# Designing a minibinder against a Paenibacillus larvae protein

The target is a transcriptional regulator-like protein from Paenibacillus larvae.

Target sequence: MSQDYDHVKQPAKIKLSENTSKLVAQLLDTLRFMGSTFKNLQPDITLPQFQALVLIHRMGRCYVSDIANHLLITLATSTRLLDSLEQKGYIKRDRNHSGDRRYVMIYMTQQGQDMFEKLVEDHLQMMDKWFTKAFTTGEKETFILLFRKLLDARNSAVI

Starting binder: MPPLDVLMLMMGMMQEGKVRIAVEKEGGSYYAAIYFKEPDNPESKQAEKEFAKFFEMLDRLIDSS

Folding the sequences together gives this model.
């Protein structure tokens, strides 16, 4: 029976020029490498948990709903993700501030900040071996500057 | 979403097995093909919109002529 399963979903396809397709293929390989490197450096947290910590670090403090909206996940999923981080001592919540879980305030503990900074440092050290083969010192400095400019161009939530 | 936030979302969803993305050639044309594990949930649909915008932006920047 060849087509009894009409629920099979076709992929979304975005047409690319040939040059863009080469860049996208390289980008996808880079993302796979960076994701694997992150997991090896800190297997105790997930990339969505790391993204949450990035947002909390950037904002100083935020609501659970800010995490859910930024990561494109449900409030329930955001809450479970943050429960794990709090159990590990990396964040604190001001529980029952309003009684509504959307408005629970979150901030990073010192332990969380230390772990976050260590993780970033370890990742950069691992990437330095890779970058040293690929770039001159000047090219590395330029890459770091451009990456910071891209990050600075993000709009931070107003606190 | 800003482009770097889209890249982080993409990396996270790929690492968790929620999405697989590949460049595919079909009929002489190239595509970013996006395969969601759960394509019908709202999070996948919203991510699809963000990923599509990101790839379309790259195409305009790299090879619009």
């Amino acid at each position: 029976m060849s087509q009894d399963y009409d629920h099979v979903k076709q992929p979304a396809k975005i047409k690319l020029s040939e040059n863009t397709s080469k860049l996208v293929a390289q980008l996808l390989d880079t993302l796979r490498f960076m994701g694997s490197t992150f997991k090896n450096l800190q297997p105790d947290i997930t990339l969505p948990q790391f993204q949450a910590l990035v947002l909390i670090h950037r904002m100083g403090r935020c609501y659970v709903s800010d995490i859910a909206n930024h990561l494109l996940i449900t409030l329930a999923t955001s809450t479970r993700l943050l429960d794990s981080l709090e159990q590990k001592g990396y964040i604190k919540r001001d529980r029952n501030h309003s009684g509504d879980r959307r408005y629970v305030m979150i901030y990073m503990t010192q332990q969380g900040q230390d772990m976050f900074e260590k993780l970033v440092e370890d990742h950069l050290q691992m990437m330095d071996k890779w970058f040293t083969k690929a770039f001159t010192t000047g090219e590395k400095e330029t890459f770091i500057l451009l990456f910071r400019k891209l990050l600075d161009a993000r709009n931070s939530a107003v606190i | 979403m800003p482009p770097l936030d889209v890249l982080m979302l993409m990396m996270g969803m790929m690492q968790e097995g929620k999405v697989r993305i590949a460049v595919e050639k079909e009929g002489g044309s190239y595509y970013a093909a996006i395969y969601f594990k759960e394509p019908d949930n709202p999070e996948s649909k919203q991510a699809e919109k963000e990923f599509a915008k990101f790839f379309e932006m790259l195409d305009r920047l790299i090879d619009s002529s």

All structures and binding outcomes here are computed predictions, not measurements.

## Along the target's N-terminal strand

The starting design serves as the current lead. The first edit is Glu56Lys, in the binder's second helix, where the glutamate only grazes target Ile14. If tested, this variant is expected to come out level with the lead. The lysine rests more fully against Ile14, but neither that contact nor the reversed charge seems to matter much. Edits that merely tie are not carried forward.

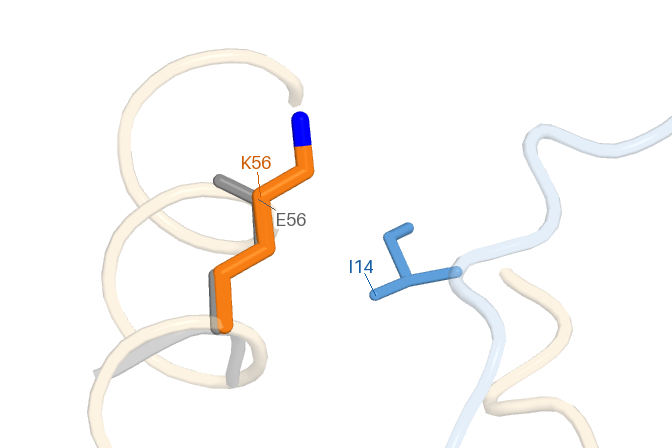
Glu56Lys beside target Ile14, with the old side chain in gray, the new one in orange and the target in blue. Only one of the repeated predictions is pictured each time, with dashes for its possible hydrogen bonds; the text follows the consensus of the predictions, so the two can differ.

Ala52Val enlarges a residue one helical turn away that also touches target Ile14. The variant's predicted affinity stays level with the current lead. Valine keeps the contact, and binder Ala32 now meets Ile14 too, so there appears to be room for extra bulk but little reward.

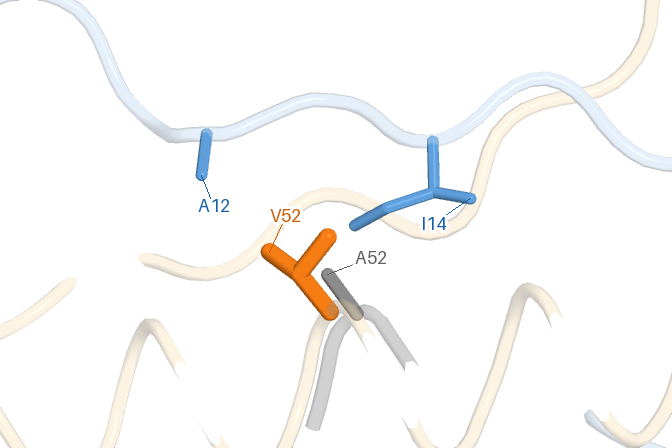
Ala52Val with target Ala12 and Ile14.

Tyr30Leu lies in the binder's second strand, where the tyrosine forms a backbone hydrogen bond with target Leu16 and leans on Glu18 and Ser21. Versus the current lead, this variant is predicted to be an equally good binder. Leucine preserves all these interactions, which suggests that the aromatic ring is dispensable.

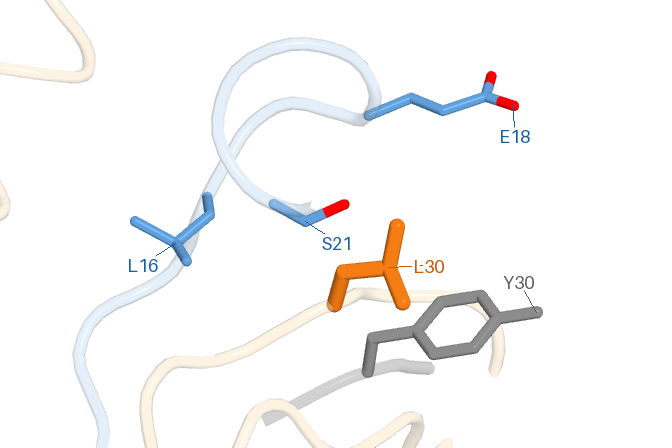
Tyr30Leu with target Leu16, Glu18 and Ser21.

Glu26Asp shortens a side chain in the binder's first strand that forms a salt bridge with target Lys13. The modelled affinity seems the same as the lead's. Aspartate still reaches the lysine, which probably explains the tie.

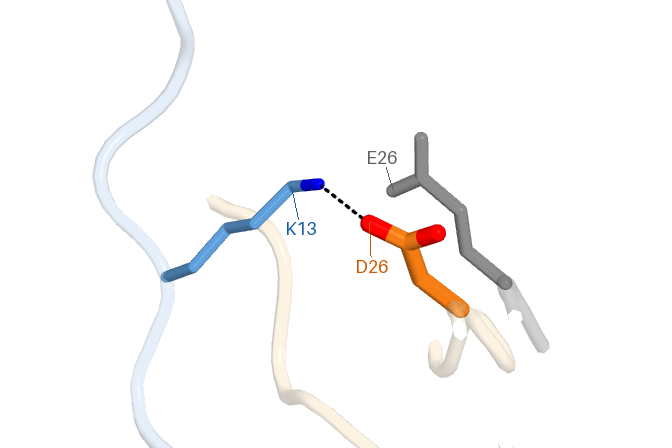
Glu26Asp beside target Lys13.

## Around target Leu72 and Gln51

Glu43Gln removes a charge from the binder's second helix, where the glutamate lies against target Leu72 and Ile73 and hydrogen-bonds to the backbone of Thr74. With this edit, predicted affinity rises, and the variant becomes the current lead. Glutamine keeps the Leu72 and Ile73 contacts but gives up the hydrogen bond. Elsewhere, binder Met1, Met8 and Leu9 gain contacts with target His70, Val54 and Leu71, respectively. A neutral amide may be easier than a carboxylate to place against this hydrophobic loop.

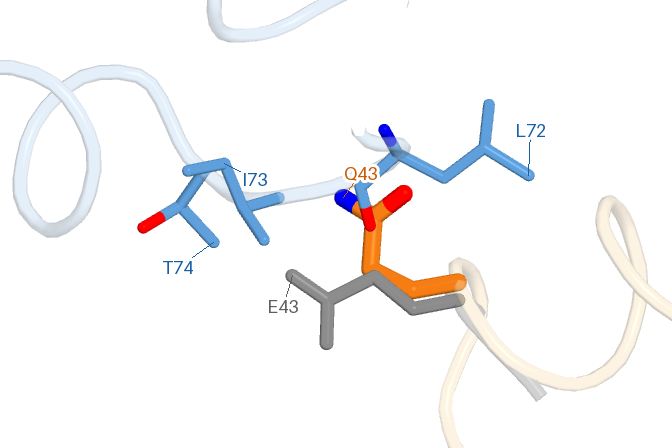
Glu43Gln with target Leu72, Ile73 and Thr74.

The next variant is Met8Ile + Gln43Glu + Leu61Ala. Binder Met8 touches target Gln51 and Val54, with its backbone hydrogen-bonded to Gln51; binder Gln43 sits against target Leu72 and Ile73; binder Leu61 has no lasting partner on the target. The combination is expected to come out behind the current lead, and it is dropped. Ile8 retains only the packing against Gln51, Glu43 just brushes the target loop, and binder Gln46 loses target Leu72. Restoring the charge at position 43 probably contributes, though the edits' shares cannot be separated.

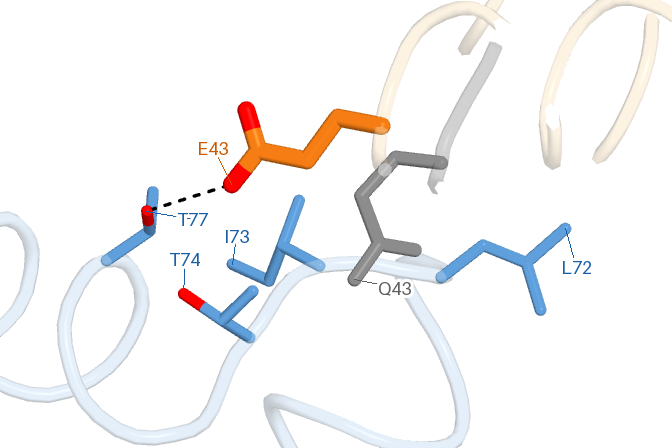
Gln43Glu with target Leu72, Ile73, Thr74 and Thr77.

Gly12Arg adds a long side chain to the binder's first helix, where glycine scarcely reaches target Leu47 and Gln51. Computed affinity stays level with the current lead. The arginine lies along target Leu47, Pro48 and Gln51, and hydrogen-bonds to Gln51 and the Leu71 backbone. Other contacts come and go, and losses such as that between binder Leu9 and target Leu71 may offset the gains.

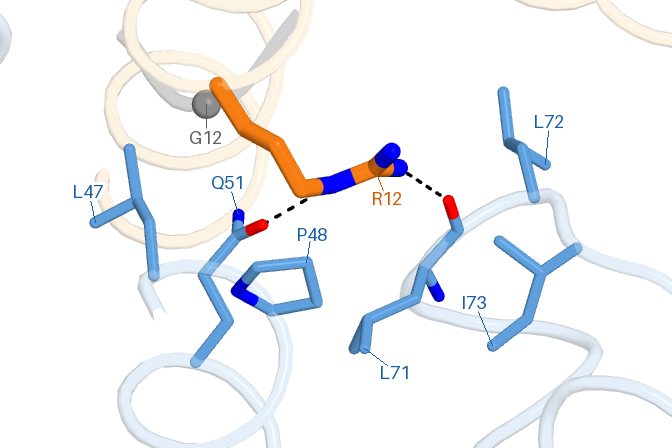
Gly12Arg among target Leu47, Pro48, Gln51 and Leu71.

## The paired strands and the interface rim

In Tyr30Phe + Ile34Met + Pro39Ser, the first two positions pair through their backbones with target Leu16 and Ala12. Binder Ile34 also touches target Ile14, while Pro39 has no consistent contact. Versus the current lead, the variant is modelled as an equally good binder. Met34 shifts its packing to target Ala12, and Ser39 skims target Lys9. Both backbone bonds survive, and they may matter more than the side chains here.

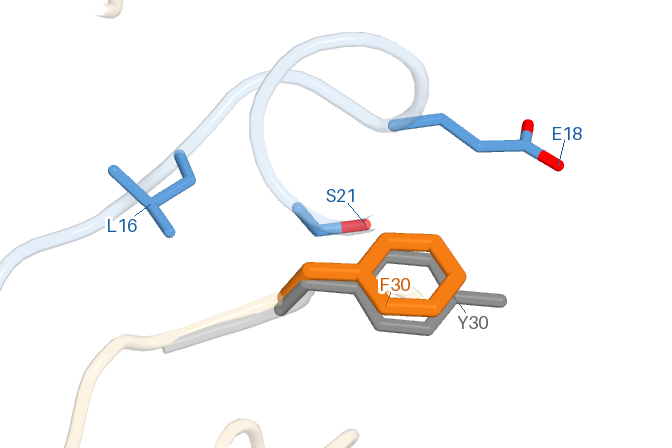
Tyr30Phe with target Leu16, Glu18 and Ser21.

Glu26Gln neutralizes the binder's salt-bridge partner for target Lys13. Predicted affinity appears unchanged from the lead's. A hydrogen bond replaces the salt bridge, so a polar partner seems sufficient for this lysine.

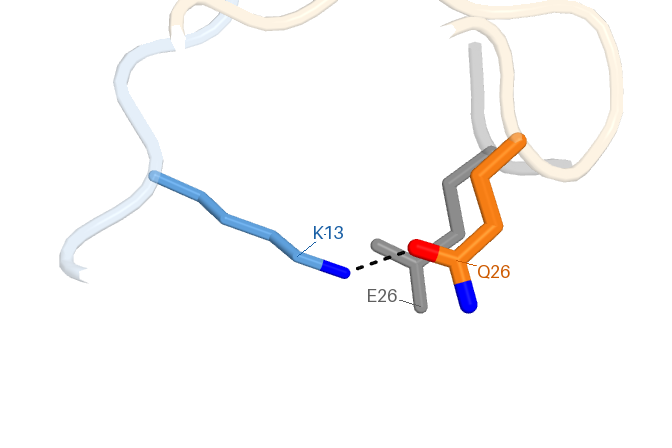
Glu26Gln beside target Lys13.

Phe36Leu + Glu48Met + Arg60Glu alters three binder residues, of which only Glu48 steadily touches the target, at Ala12. Through these edits, computed affinity holds steady. Methionine keeps the Ala12 contact and the other two positions stay unengaged, so the target probably encounters much the same surface.

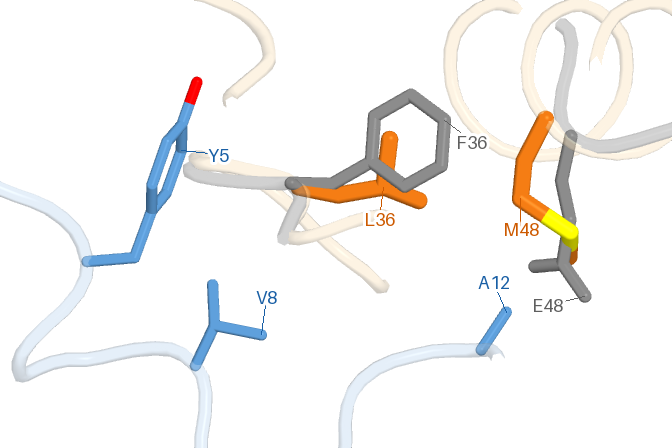
Glu48Met and Phe36Leu with target Tyr5, Val8 and Ala12.

Phe36Met changes only that noncontacting phenylalanine in the binder's second strand. If tested, it is predicted to finish level with the current lead. Methionine finds no stable partner either, consistent with a position that contributes little to the interface.

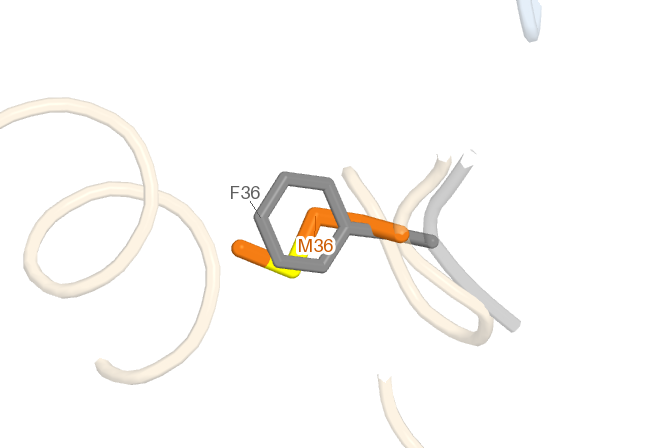
Phe36Met, with no target residue near enough to be drawn.

Asp63Ser sits near the binder's C-terminus, where the aspartate lightly touches target Ser17. The variant's expected affinity matches the lead's. Serine makes an equally faint contact, and although binder Ile62 picks up target Thr20, position 63 itself looks peripheral.

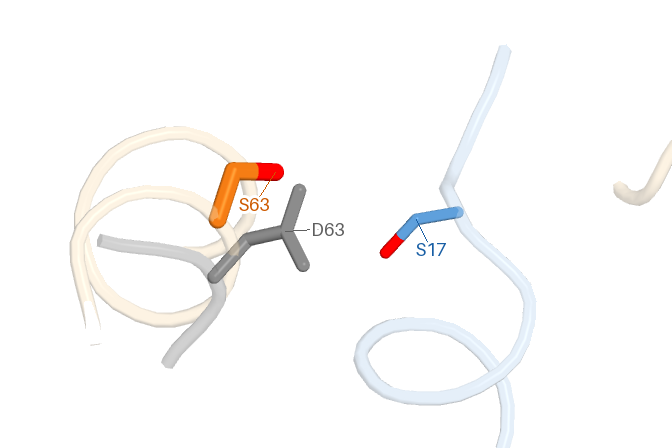
Asp63Ser beside target Ser17.

## The binder's helices against the target's helices

Met8Phe + Leu9Asn + Gly12Arg reshapes one face of the binder's first helix. In the current lead, Met8 engages target Gln51 and Val54, Leu9 rests on target Leu71 and Leu72, and Gly12 hardly meets target Leu47 and Gln51. Versus that lead, the variant is predicted to be the stronger binder, so all three edits are carried forward alongside Gln43.

Phe8 gives up Val54 and the backbone hydrogen bond but nestles against target Leu47, Phe50 and Gln51. Asn9 keeps both leucine contacts and adds hydrogen bonds to target Gln51 and the His70 backbone. Arg12 lies over target Leu47 and Pro48 and bonds to Gln51 and the Leu71 backbone. Aromatic packing beside a polar network plausibly explains the gain. Gly12Arg alone gives a tie, so the improvement apparently needs at least one of the other edits.

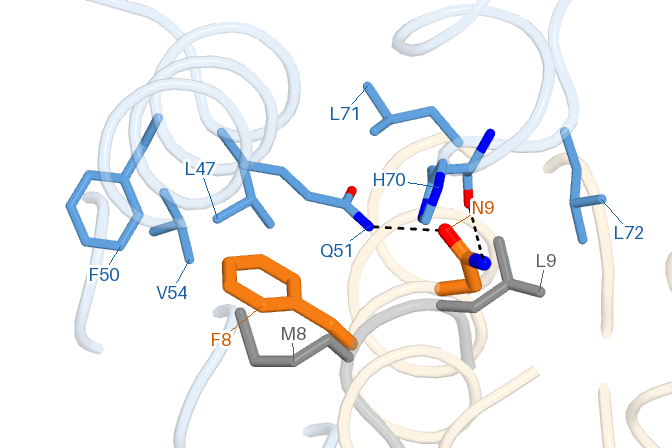
Leu9Asn and Met8Phe with target Leu47, Phe50, Gln51, Val54, His70, Leu71 and Leu72.

Leu58Val trims a residue in the binder's second helix that contacts target Leu23. Modelled affinity seems the same as that of the new lead. Valine makes only glancing contact with target Thr20, Leu23, Val24 and Leu150, suggesting that close packing at this position is not essential.

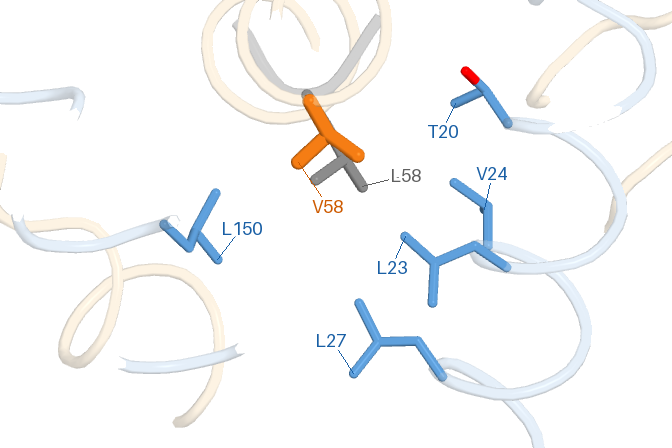
Leu58Val with target Thr20, Leu23, Val24, Leu27 and Leu150.

## The binder's sheet and its neighbours

Arg20Tyr replaces a residue in the binder's first strand that lies against target Tyr5. With this edit, predicted affinity holds steady. The new ring also meets Tyr5, so either side chain can apparently supply that surface. A salt bridge appears between binder Asp40 and target Lys9 without evident benefit.

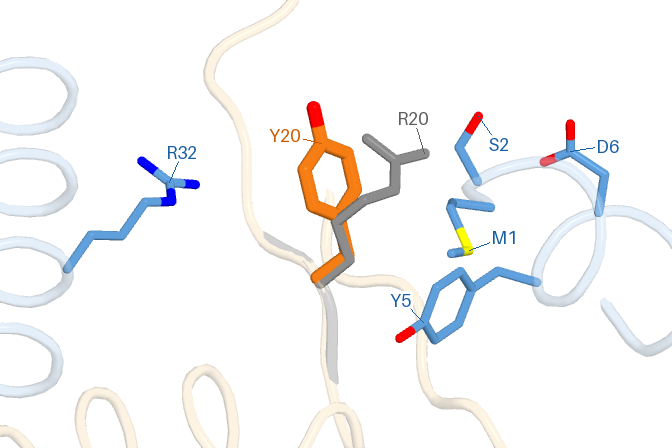
Arg20Tyr with target Met1, Ser2, Tyr5, Asp6 and Arg32.

Ala32Leu enlarges a binder residue whose backbone pairs with that of target Ile14. This variant is expected to come out even with the current lead. Leucine preserves the pairing and adds contacts with target Ile14 and Leu16. However, binder Met14, Tyr31 and Ile34 lose touch with target Leu28, Lys13 and Ile14, respectively, so the bulk may simply trade some contacts for others.

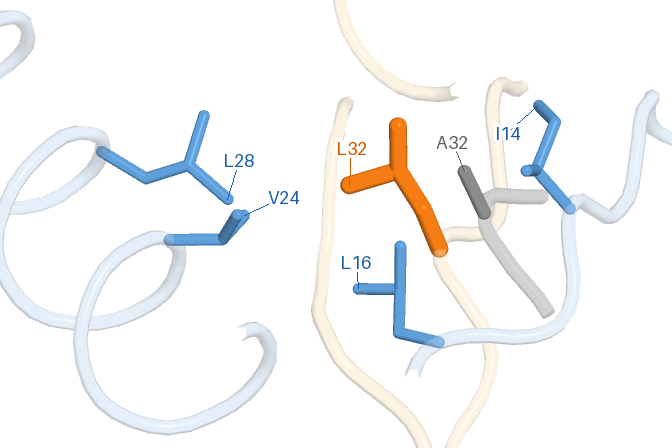
Ala32Leu with target Ile14, Leu16, Val24 and Leu28.

Ala32Gln + Ala33Pro + Glu48Pro changes that same partner of target Ile14, its neighbour that skirts target Pro11, Ala12 and Lys13, and a helical residue resting on target Ala12. Predicted affinity sinks far below the current lead, and the variant is discarded. The binder shifts on the target, none of the edited residues holds a stable contact, and binder Tyr31 and Ile34 both lose target Ile14. Proline restricts the backbone and lacks an amide hydrogen, so it could distort the pairing strand, the helix or both. No single edit can be blamed, and Gln32 may also contribute.

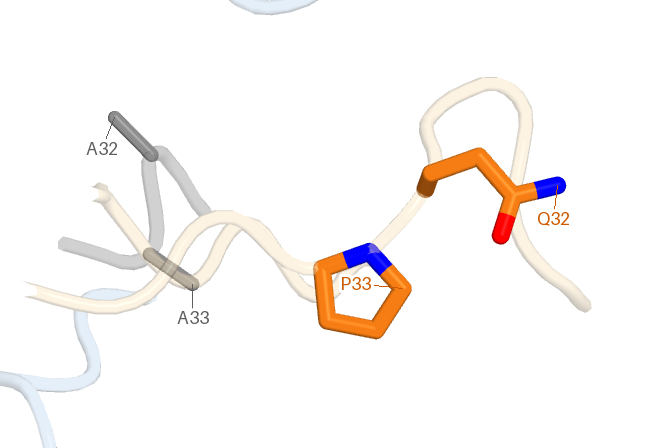
Ala32Gln and Ala33Pro, with the old binder overlaid on the new pose and no target residue close enough to draw.

In Gly17Val + Val23Ile + Tyr30Asn, the original glycine's backbone hydrogen-bonds to target Tyr5, the valine touches target Val24 and Ala25, and the tyrosine pairs with target Leu16 beside Glu18 and Ser21. Versus the current lead, the variant is computed to bind equally well. Val17 loses Tyr5, Ile23 adds Ser21, and Asn30 lets go of Glu18 while keeping its backbone bond. These changes may cancel, or each may be minor.

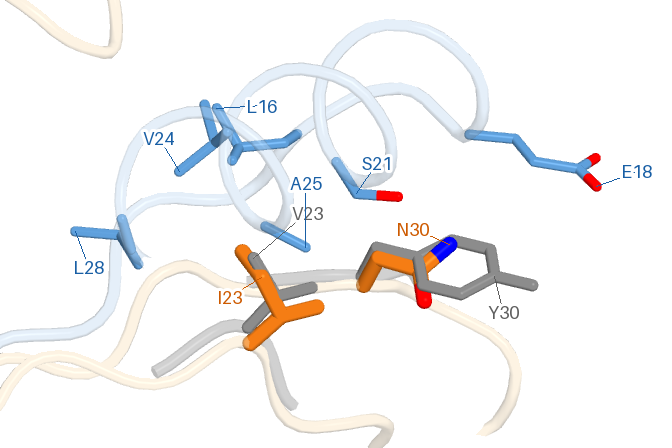
Tyr30Asn and Val23Ile with target Leu16, Glu18, Ser21, Val24, Ala25 and Leu28.

Ile21Phe + Tyr30Phe + Asp59Glu again includes the partner of target Leu16. Binder Ile21 touches target Leu28 and bonds through its backbone to target Arg32, while binder Asp59 lies against target Leu16 and hydrogen-bonds to Ser17 and Thr20. Predicted affinity appears the same as the lead's. All these interactions persist, probably because each replacement retains the hydrophobic or acidic character of the original.

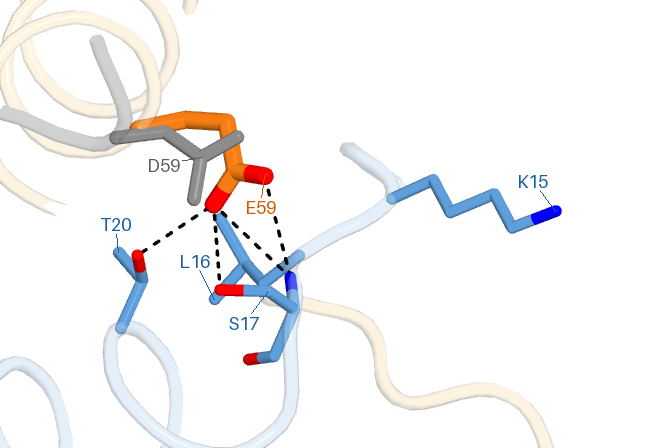
Asp59Glu with target Lys15, Leu16, Ser17 and Thr20.

## What the target wants from a binder

The best design overall carries Met8Phe + Leu9Asn + Gly12Arg + Glu43Gln and is predicted to bind far better than the starting design.

Final binder: MPPLDVLFNMMRMMQEGKVRIAVEKEGGSYYAAIYFKEPDNPQSKQAEKEFAKFFEMLDRLIDSS

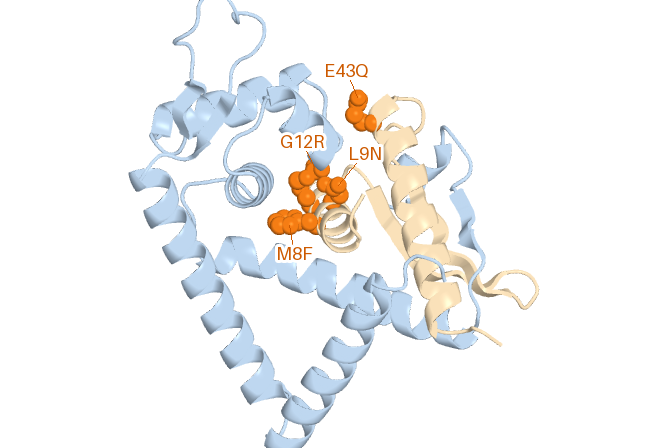
The whole final complex, with the target in pale blue, the binder in pale orange and side chains that differ from the start as orange spheres.

The predicted gains cluster where the binder meets target Leu47 to Gln51 and His70 to Ile73. Here the predictions favor neutral glutamine over glutamate at binder position 43. They also favor, as a set, an aromatic ring at 8, a small hydrogen-bonding amide at 9 and an arginine at 12 that reaches the target backbone.

The rest of the modelled interface draws on hydrophobic binder residues, including Leu7, Met10, Met11, Met14, Phe54 and Phe55, against the target's helical surface from Val24 to Gly35. These are never edited, so their importance is inferred from contacts alone. At binder position 59, either acidic side chain maintains the hydrogen bonds to target Ser17 and Thr20.

Binder positions 30, 32 and 34 pair through their backbones with target Leu16, Ile14 and Ala12, and they accept several side chains without predicted gain. Positions 20, 26, 36, 56 and 63 likewise tolerate the replacements tried. The predictions favor keeping that strand pairing intact, avoiding a negative charge at position 43 and, on the evidence of one combined variant, keeping proline out of the pairing strand and the second helix.